Target, a STAS/SEC14 domain-containing protein from Hymenobacteraceae (possibly a single domain of it): MRKTYYASAGLTLDYDQGQKTAYAVWNGFLNSQEFKEATLKCLQLMEEEGVVRWLADNRKMKAIRQADQHWFVENIMPRMLQSTLRRMATLVSEDMFNKMAVDQIMQRIEQPDHLVLRDFNDEAQALAWLMMPLTEQGQRNSKESNG

Starting binder, a 126-residue nanobody (VHH): QVQLVESGGGLVQPGGSLRLSCAASGSLNNPDTTGWYRQAPGKQRELVAHIIIDRLTLYADSVKGRFTISRDNAKNTVYLQMNSLKPEDTAVYYCNEGLGLLRYFFNTPEPAGLSWGQGTQVTVSS

Predicted starting complex, target first:
Amino acid sequence: MRKTYYASAGLTLDYDQGQKTAYAVWNGFLNSQEFKEATLKCLQLMEEEGVVRWLADNRKMKAIRQADQHWFVENIMPRMLQSTLRRMATLVSEDMFNKMAVDQIMQRIEQPDHLVLRDFNDEAQALAWLMMPLTEQGQRNSKESNG
Amino acid sequence: QVQLVESGGGLVQPGGSLRLSCAASGSLNNPDTTGWYRQAPGKQRELVAHIIIDRLTLYADSVKGRFTISRDNAKNTVYLQMNSLKPEDTAVYYCNEGLGLLRYFFNTPEPAGLSWGQGTQVTVSS
Repeated sequence: MRKTYYASAGLTLDYDQGQKTAYAVWNGFLNSQEFKEATLKCLQLMEEEGVVRWLADNRKMKAIRQADQHWFVENIMPRMLQSTLRRMATLVSEDMFNKMAVDQIMQRIEQPDHLVLRDFNDEAQALAWLMMPLTEQGQRNSKESNG
Repeated sequence: QVQLVESGGGLVQPGGSLRLSCAASGSLNNPDTTGWYRQAPGKQRELVAHIIIDRLTLYADSVKGRFTISRDNAKNTVYLQMNSLKPEDTAVYYCNEGLGLLRYFFNTPEPAGLSWGQGTQVTVSS
């Protein structure tokens, strides 16, 4: 059952322990302190619960400052990529989805953690993809187990 | 617009080494991210290595442990050190901006498409 782990004006973060799935709904502008706090909470949940699947709902997210993006790459991404995470679906508005280059090359780089990242413009499709069975070929980086 | 220029390819024997260079002449759409790609005849282009800032590196399984990507910020240049080369590493190698890995996190529209240079040929044969 999906339960709220953390909430602020800029982020509502829920998780479902049975599915090891987190749901991050981003809303509006976050200043640097708000962004750092929110992303550290995301990482904390990911590590504490062994999150496997992540829905990032960015439909109402505003731009993040470039300095904060650099901070994220230095302080969040290394731990996220070394976590148990295997799939991340990013849900964006229809307008944003049409502006983004869909590049199949990035979907083929799941290494070393076998994490697959994918954009969606439809929530039902994002969830359907996120809940597909995980394959053994893509799943061994995090100690594995196929239940 | 940004231009990325590949250099350093050549002919080497199996087990040999080469160092490829990727020099940028302008601002990148995804600053601090660069990927090396390769395309063998009749194959699709594949990512070989990716560096984010000068800290986070990602490698294809086929080259892990043999190839090293690095960045020299003073020269605005990204390198691919290729050791223990095998005939199957023969390809044209290209560098480009990272494919917007950050777009999955930050609603960044772009790039509107990757522009590929001519690449640099690596041939591994006896």

The site combines target helices, carrying F35, F72, V73, M77 and L81, with strands carrying M88, T90, L117 and D119. The starting binder reaches it mainly through CDR2 and CDR3. Binder F105 lies against target F72, M80 and M88, and binder F106 against target F35, I64, Q69 and F72.

Everything said here about structures and binding comes from computational prediction, not measurement. Numbering is sequential along each chain and follows no antibody scheme. All edits are in the binder, and each mutant is built on and compared with the template, the best design so far.

## Mutant 1

R55K/L56I/G100R alters CDR2 and CDR3. Binder R55 grazes target E74, L56 rests on target M77 and L81, and G100 has no lasting contact.

The mutant ranks higher and becomes the template. The binder shifts: R100 meets target M106, K55 brushes target Q82, and I56 has no steady partner. Binder N30 gains a hydrogen bond to target E74, while binder D32 trades its bond to target H70 for contact with M77. The gain may come from arginine's reach or from the repositioning, but no edit is isolated.

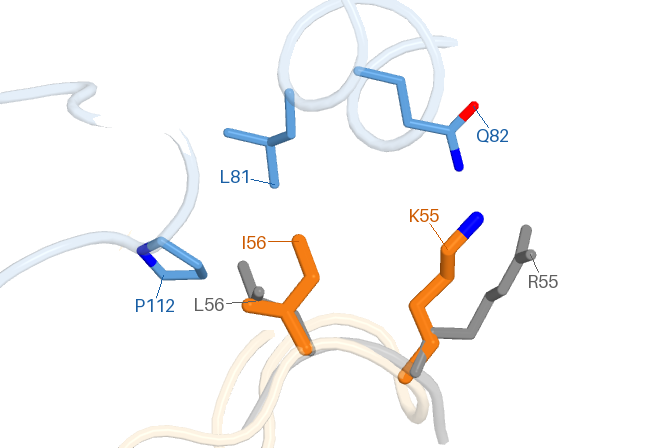
L56I and R55K near target L81, Q82 and P112, with the earlier binder overlaid on the new pose; old side chains are gray, new ones orange and target residues blue. Dashes in these pictures mark polar contacts in a single prediction; the text follows the consensus of the predictions, so the two can differ.

## Mutant 2

In I53S/L58I/Y104N, the outgoing I53 covers target M77, P78 and L81, and L58 touches target E110. Binder Y104 lies along target L117 and R118, its backbone hydrogen-bonded to target T90.

Predicted affinity is far lower, and no reliable binding geometry emerges. Small polar residues replace both an aliphatic and an aromatic side chain, plausibly leaving too little buried surface.

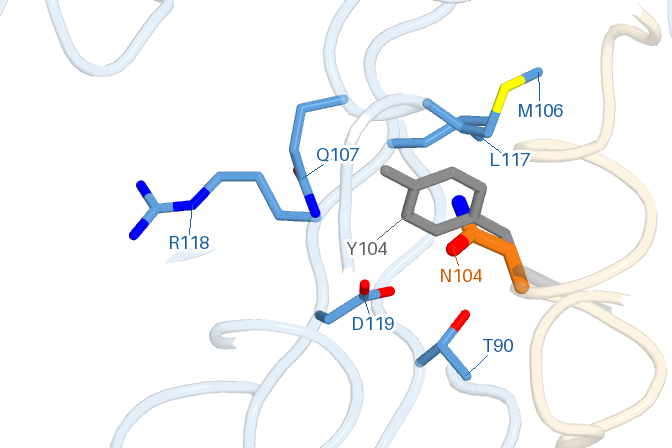
Y104N with target T90, L117, R118 and D119.

## Mutant 3

D32N/I52V/R100D replaces D32, which contacts target V73 and M77; I52, at the edge of target L81; and R100, which meets target M106.

The combination is predicted to be deleterious. In a shifted pose, V52 reaches target V73, N32 only skims target H70, and D100 finds no partner. The bond from binder N30 to target E74 disappears. A short acid may suit position 100 poorly, since the nearby target surface includes the acidic E110.

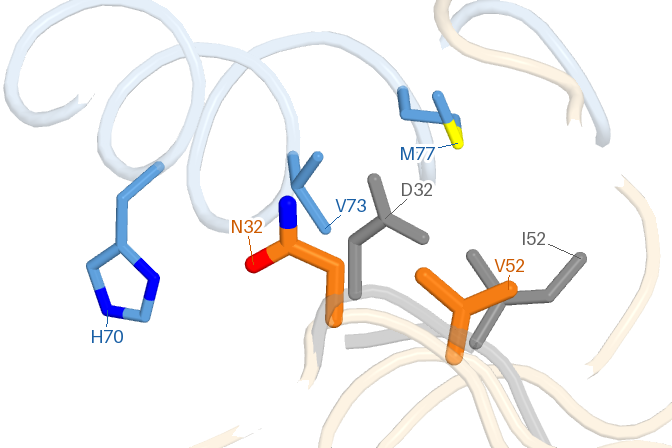
D32N and I52V near target H70, V73 and M77, with the template overlaid on the new pose.

## Mutant 4

L58K/Y104Q/L114N changes L58, beside target E110, and Y104, with its backbone bond to target T90 and contacts with L117 and R118. Binder L114 makes no regular contact.

This mutant is expected to be a stronger binder and takes over as the template. K58 hydrogen-bonds to the backbone of target I109 and Q111 and forms a salt bridge with target D113. Q104 lies against target Q107 and bonds to Q111, while N114 stays free. Binder F105 also gains target L117, and binder N107 gains target V92 and a hydrogen bond to N58. Lysine's flexible, positively charged side chain suits backbone carbonyls and an aspartate, so the polar network around this target loop is a likely, though shared, source of the gain.

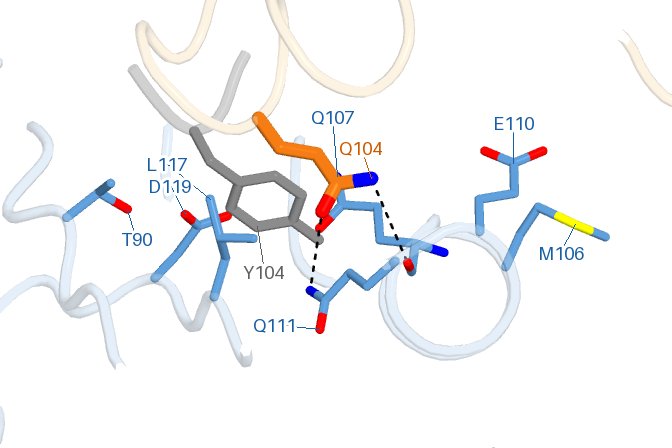
Y104Q with target T90, Q107, Q111 and L117.

## Mutant 5

P31T/G98N/F106I involves two peripheral residues and a central one. Binder P31 grazes target V73, G98 has no stable partner, and F106 occupies a hydrophobic pocket of target W26, F35, M61, I64 and F72.

It ranks far lower. I106 keeps most of the pocket but not target W26, while T31 still skims target V73 and N98 brushes target I109. The pose moves, and binder K58 loses its bond to target Q111. Isoleucine may fill the pocket less deeply, although replacing proline and glycine could also reshape the loops.

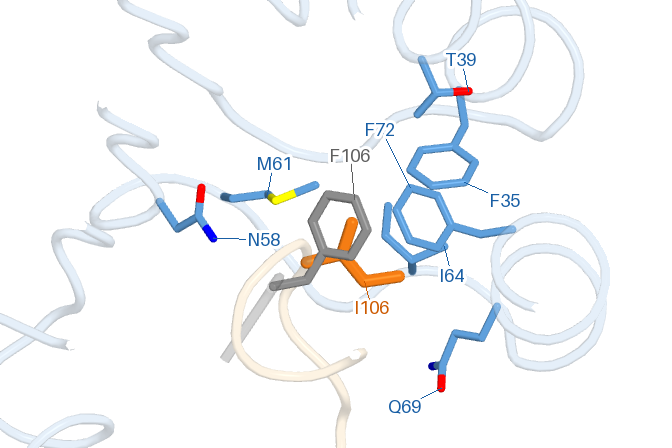
F106I among target F35, M61, I64, Q69 and F72.

## Mutant 6

I56L/F105H/F106L restores the original leucine at 56, where isoleucine now touches target L81, and replaces both CDR3 phenylalanines. F106 fills its pocket; F105 contacts target F72, M77, M80, M88, L115 and L117, with a backbone bond to target N58.

A much weaker binder is expected, with no dependable placement on the target. Polar histidine probably fits these greasy surroundings badly, and leucine offers less bulk than phenylalanine.

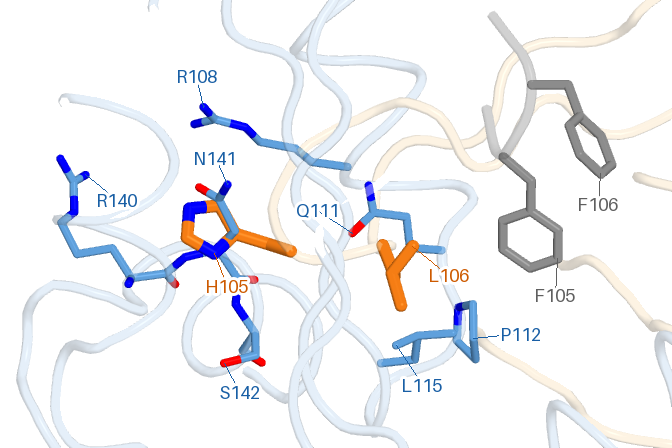
F106L and F105H, overlaid on the template's pose, with target R108, Q111, P112 and L115.

## Mutant 7

N29D/P31T/I53S edits N29 and P31 of CDR1, which lightly touch target H70 and V73 respectively, and I53, which covers target M77, P78 and L81.

Predicted affinity falls sharply, and the complex is left undefined. Mutant 2 shares both I53S and this result, suggesting that the nonpolar helix face needs a hydrophobic partner, though neither tests serine alone.

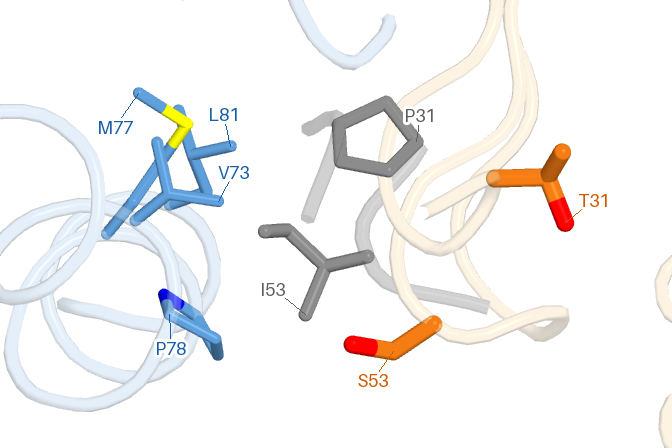
I53S and P31T with target V73, M77, P78 and L81.

## Mutant 8

L99S/Q104L/F106I lies wholly in CDR3. L99 leans on target Q69 and H70, Q104 engages target Q107 and Q111, and F106 sits in its pocket.

These edits are predicted to be strongly deleterious. The binder moves, S99 loses contact, and I106 again misses target W26. L104 meets target M100, L117 and D119 and recovers the backbone bond to target T90, but binder N107 loses its bonds to target N58 and D119. The new packing apparently cannot offset these losses.

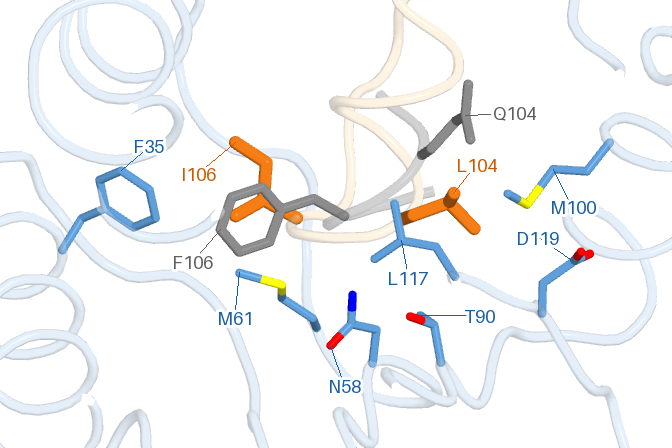
F106I and Q104L with target F35, M61, T90, M100 and L117.

## Mutant 9

N30L/L99I/L101Q replaces N30, hydrogen-bonded to target H70 and E74; L99, against target Q69 and H70; and L101, against target M77, L81 and P112.

The mutant ranks well below the template. In the altered pose, L30 is disengaged, I99 meets target M106, and Q101 meets target L117. Binder D32 and I53 both leave target M77. Leucine's side chain cannot hydrogen-bond and glutamine is a poor match for a nonpolar patch, so both changes plausibly loosen the hold on the helices.

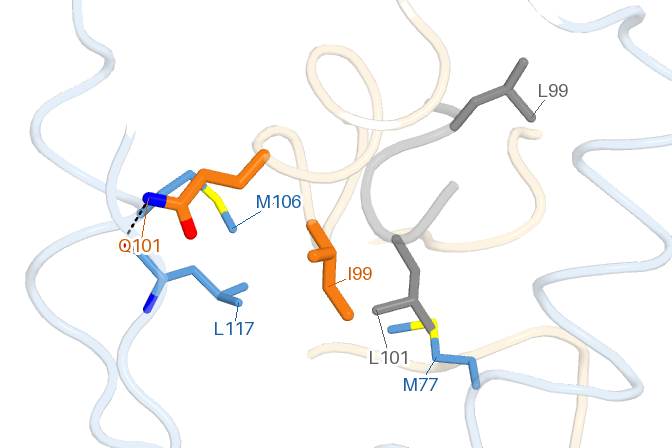
L101Q and L99I near target M77, M106 and L117, with the template overlaid on the new pose.

## Mutant 10

N29D/N30S/I56V changes N29, at the fringe of target H70; N30, bonded to target H70 and E74; and I56, resting on target L81.

Predicted affinity is much lower. Yet D29 still grazes target H70, and S30 preserves the hydrogen bonds and adds target V73. V56 loses target L81, while binder I52, I53 and K58 lose target P112, P78 and Q111 respectively. A looser CDR2 may contribute, but the contacts hardly explain so large a drop.

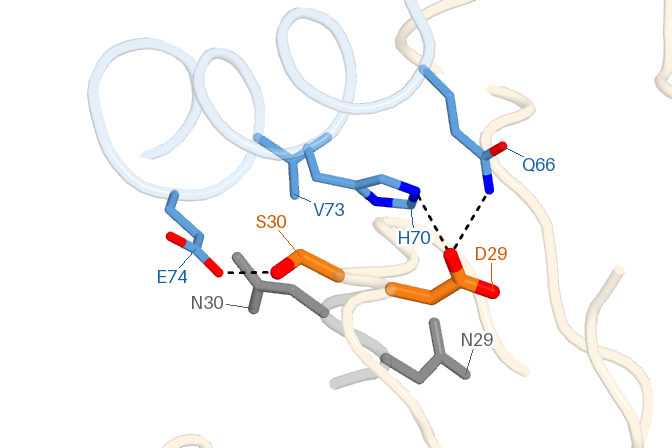
N30S and N29D with target Q66, H70, V73 and E74.

## Mutant 11

P31L/L101Y/F106N alters P31, which skims target V73; L101, on target M77, L81 and P112; and the pocket residue F106.

It is expected to bind far more weakly, and its position on the target is uncertain. Asparagine would bury an amide among hydrophobic side chains, and tyrosine may crowd the space at 101.

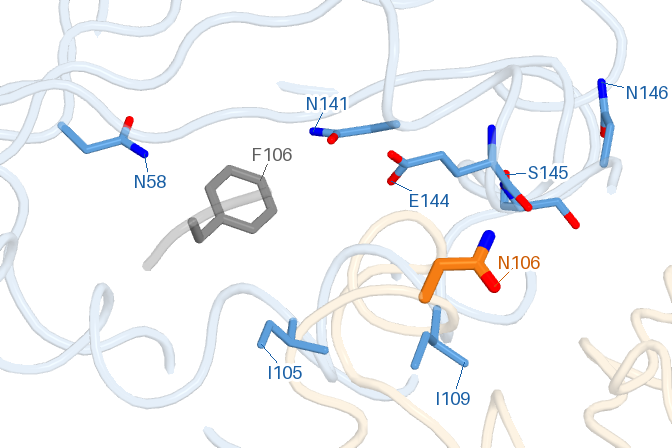
F106N, overlaid on the template's pose, with target N58, I105 and I109.

## Mutant 12

N29V/I56F/Q104P replaces N29, marginal to target H70; I56, on target L81; and Q104, which touches target Q107 and bonds to Q111.

The ranking drops steeply. With the binder displaced, V29 is free, F56 covers target L81 and Q82, and P104 meets target M88 and L117. Target Q111 loses its bonds to both binder 104 and K58. Proline donates no hydrogen bond and constrains the backbone, which may break up this network.

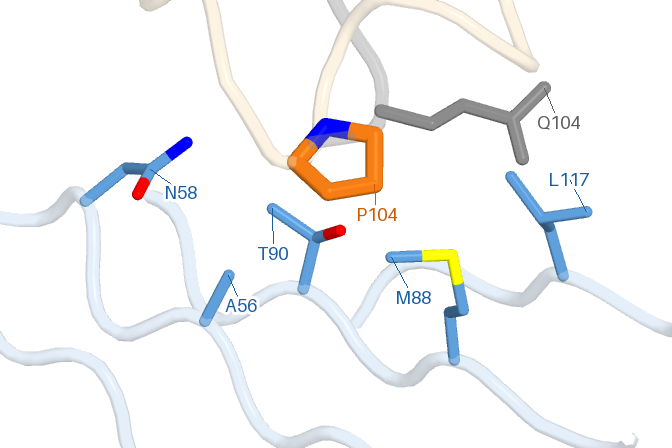
Q104P near target M88, T90 and L117, with the template overlaid on the new pose.

## Mutant 13

N30S/F106I/N107P edits N30, bonded to target H70 and E74, together with F106 in the pocket and its neighbour N107. That asparagine hydrogen-bonds to target N58, T90 and D119 and contacts V92 and M100.

The set is predicted to be highly deleterious, and no convincing complex forms. Mutants carrying N30S or F106I without N107P retain a pose, so proline's removal of the amide may be the added burden.

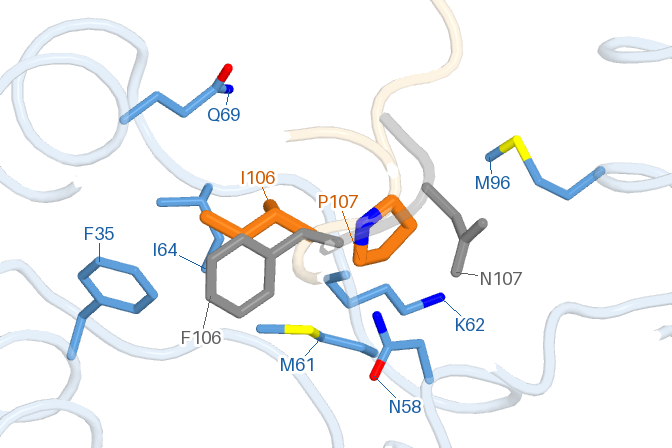
F106I and N107P with target F35, N58, M61, I64 and M96.

## Mutant 14

N29D/D32G/F106P changes N29, near target H70; D32, against target V73 and M77; and F106, whose ring reaches target W26.

This mutant ranks much lower and has no trustworthy pose. Glycine removes a side chain from the helix contact, while proline probably underfills the pocket and distorts CDR3.

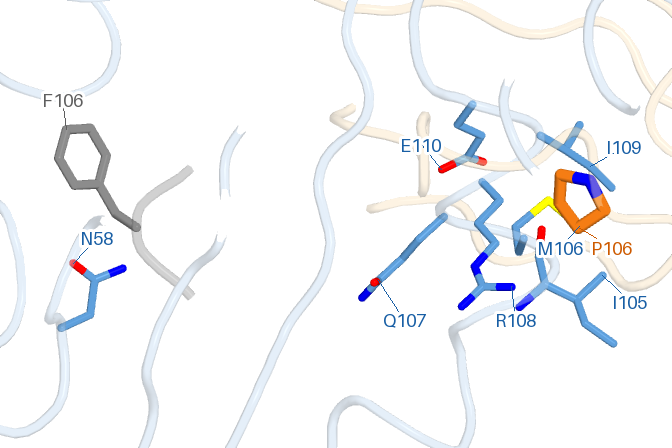
F106P, overlaid on the template's pose, with target N58 and I105 through E110.

## Mutant 15

N29A/R100L/F106W replaces N29, lightly touching target H70; R100, now salt-bridged to target E110; and F106, enclosed by the pocket.

A far weaker binder is predicted, without a settled orientation. Leucine cannot keep the salt bridge, and tryptophan may be too large for the pocket; either could contribute.

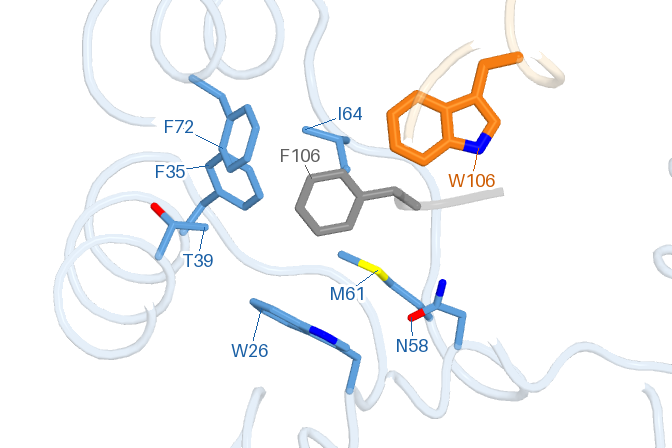
F106W, overlaid on the template's pose, among target W26, F35, M61, I64 and F72.

## Mutant 16

I52S/L99V/L101N changes I52, on target P112; L99, on target Q69 and H70; and L101, on target M77, L81 and P112.

Predicted affinity is greatly reduced, and the binding mode is unresolved. Each replacement is shorter or more polar, which likely strips hydrophobic cover from both the helices and the loop.

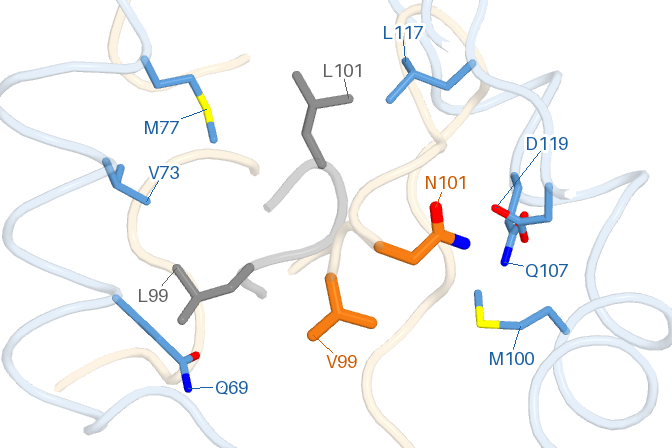
L101N and L99V, overlaid on the template's pose, with target Q69, V73, M77 and L117.

## What the target favors

The best design is mutant 4, carrying R55K/L56I/L58K/G100R/Y104Q/L114N. It ranks far higher than the start, and its interface is predicted with moderate confidence.

Final sequence: QVQLVESGGGLVQPGGSLRLSCAASGSLNNPDTTGWYRQAPGKQRELVAHIIIDKITKYADSVKGRFTISRDNAKNTVYLQMNSLKPEDTAVYYCNEGLRLLRQFFNTPEPAGNSWGQGTQVTVSS

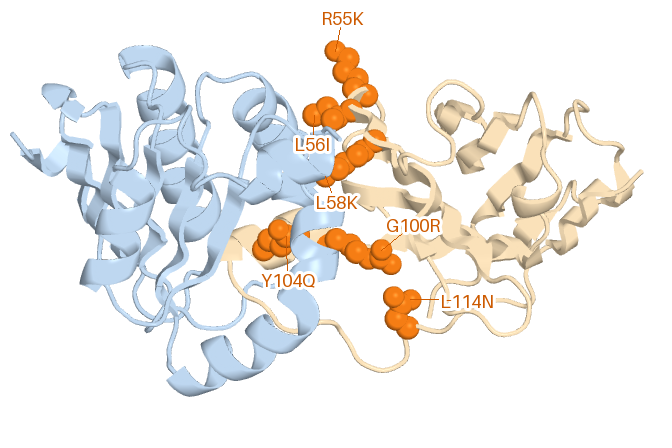
The final complex, with the target pale blue, the binder pale orange and side chains that differ from the start as orange spheres.

Because edits always come in groups, preferences at single positions remain inferences. The predictions favor a hydrophobic core of binder F106, in the pocket reaching target W26, and F105, against target F72, M80 and M88. Every mutant replacing F106, whether with an aliphatic, polar or larger aromatic residue, ranks far lower. Aliphatic binder residues I53, I56 and L101 cover the patch around target M77 and L81, with I52 on target P112 and L99 on target Q69 and H70.

Around this core, the predictions favor polar partners: binder K58 for target D113 and the adjoining backbone, R100 for target E110, Q104 for target Q111, N107 for target N58, T90 and D119, and a hydrogen-bonding residue at 30 for target E74. They argue against shrinking the hydrophobic residues or making them polar, removing the positive charge at 100, and placing proline at 104, 106 or 107.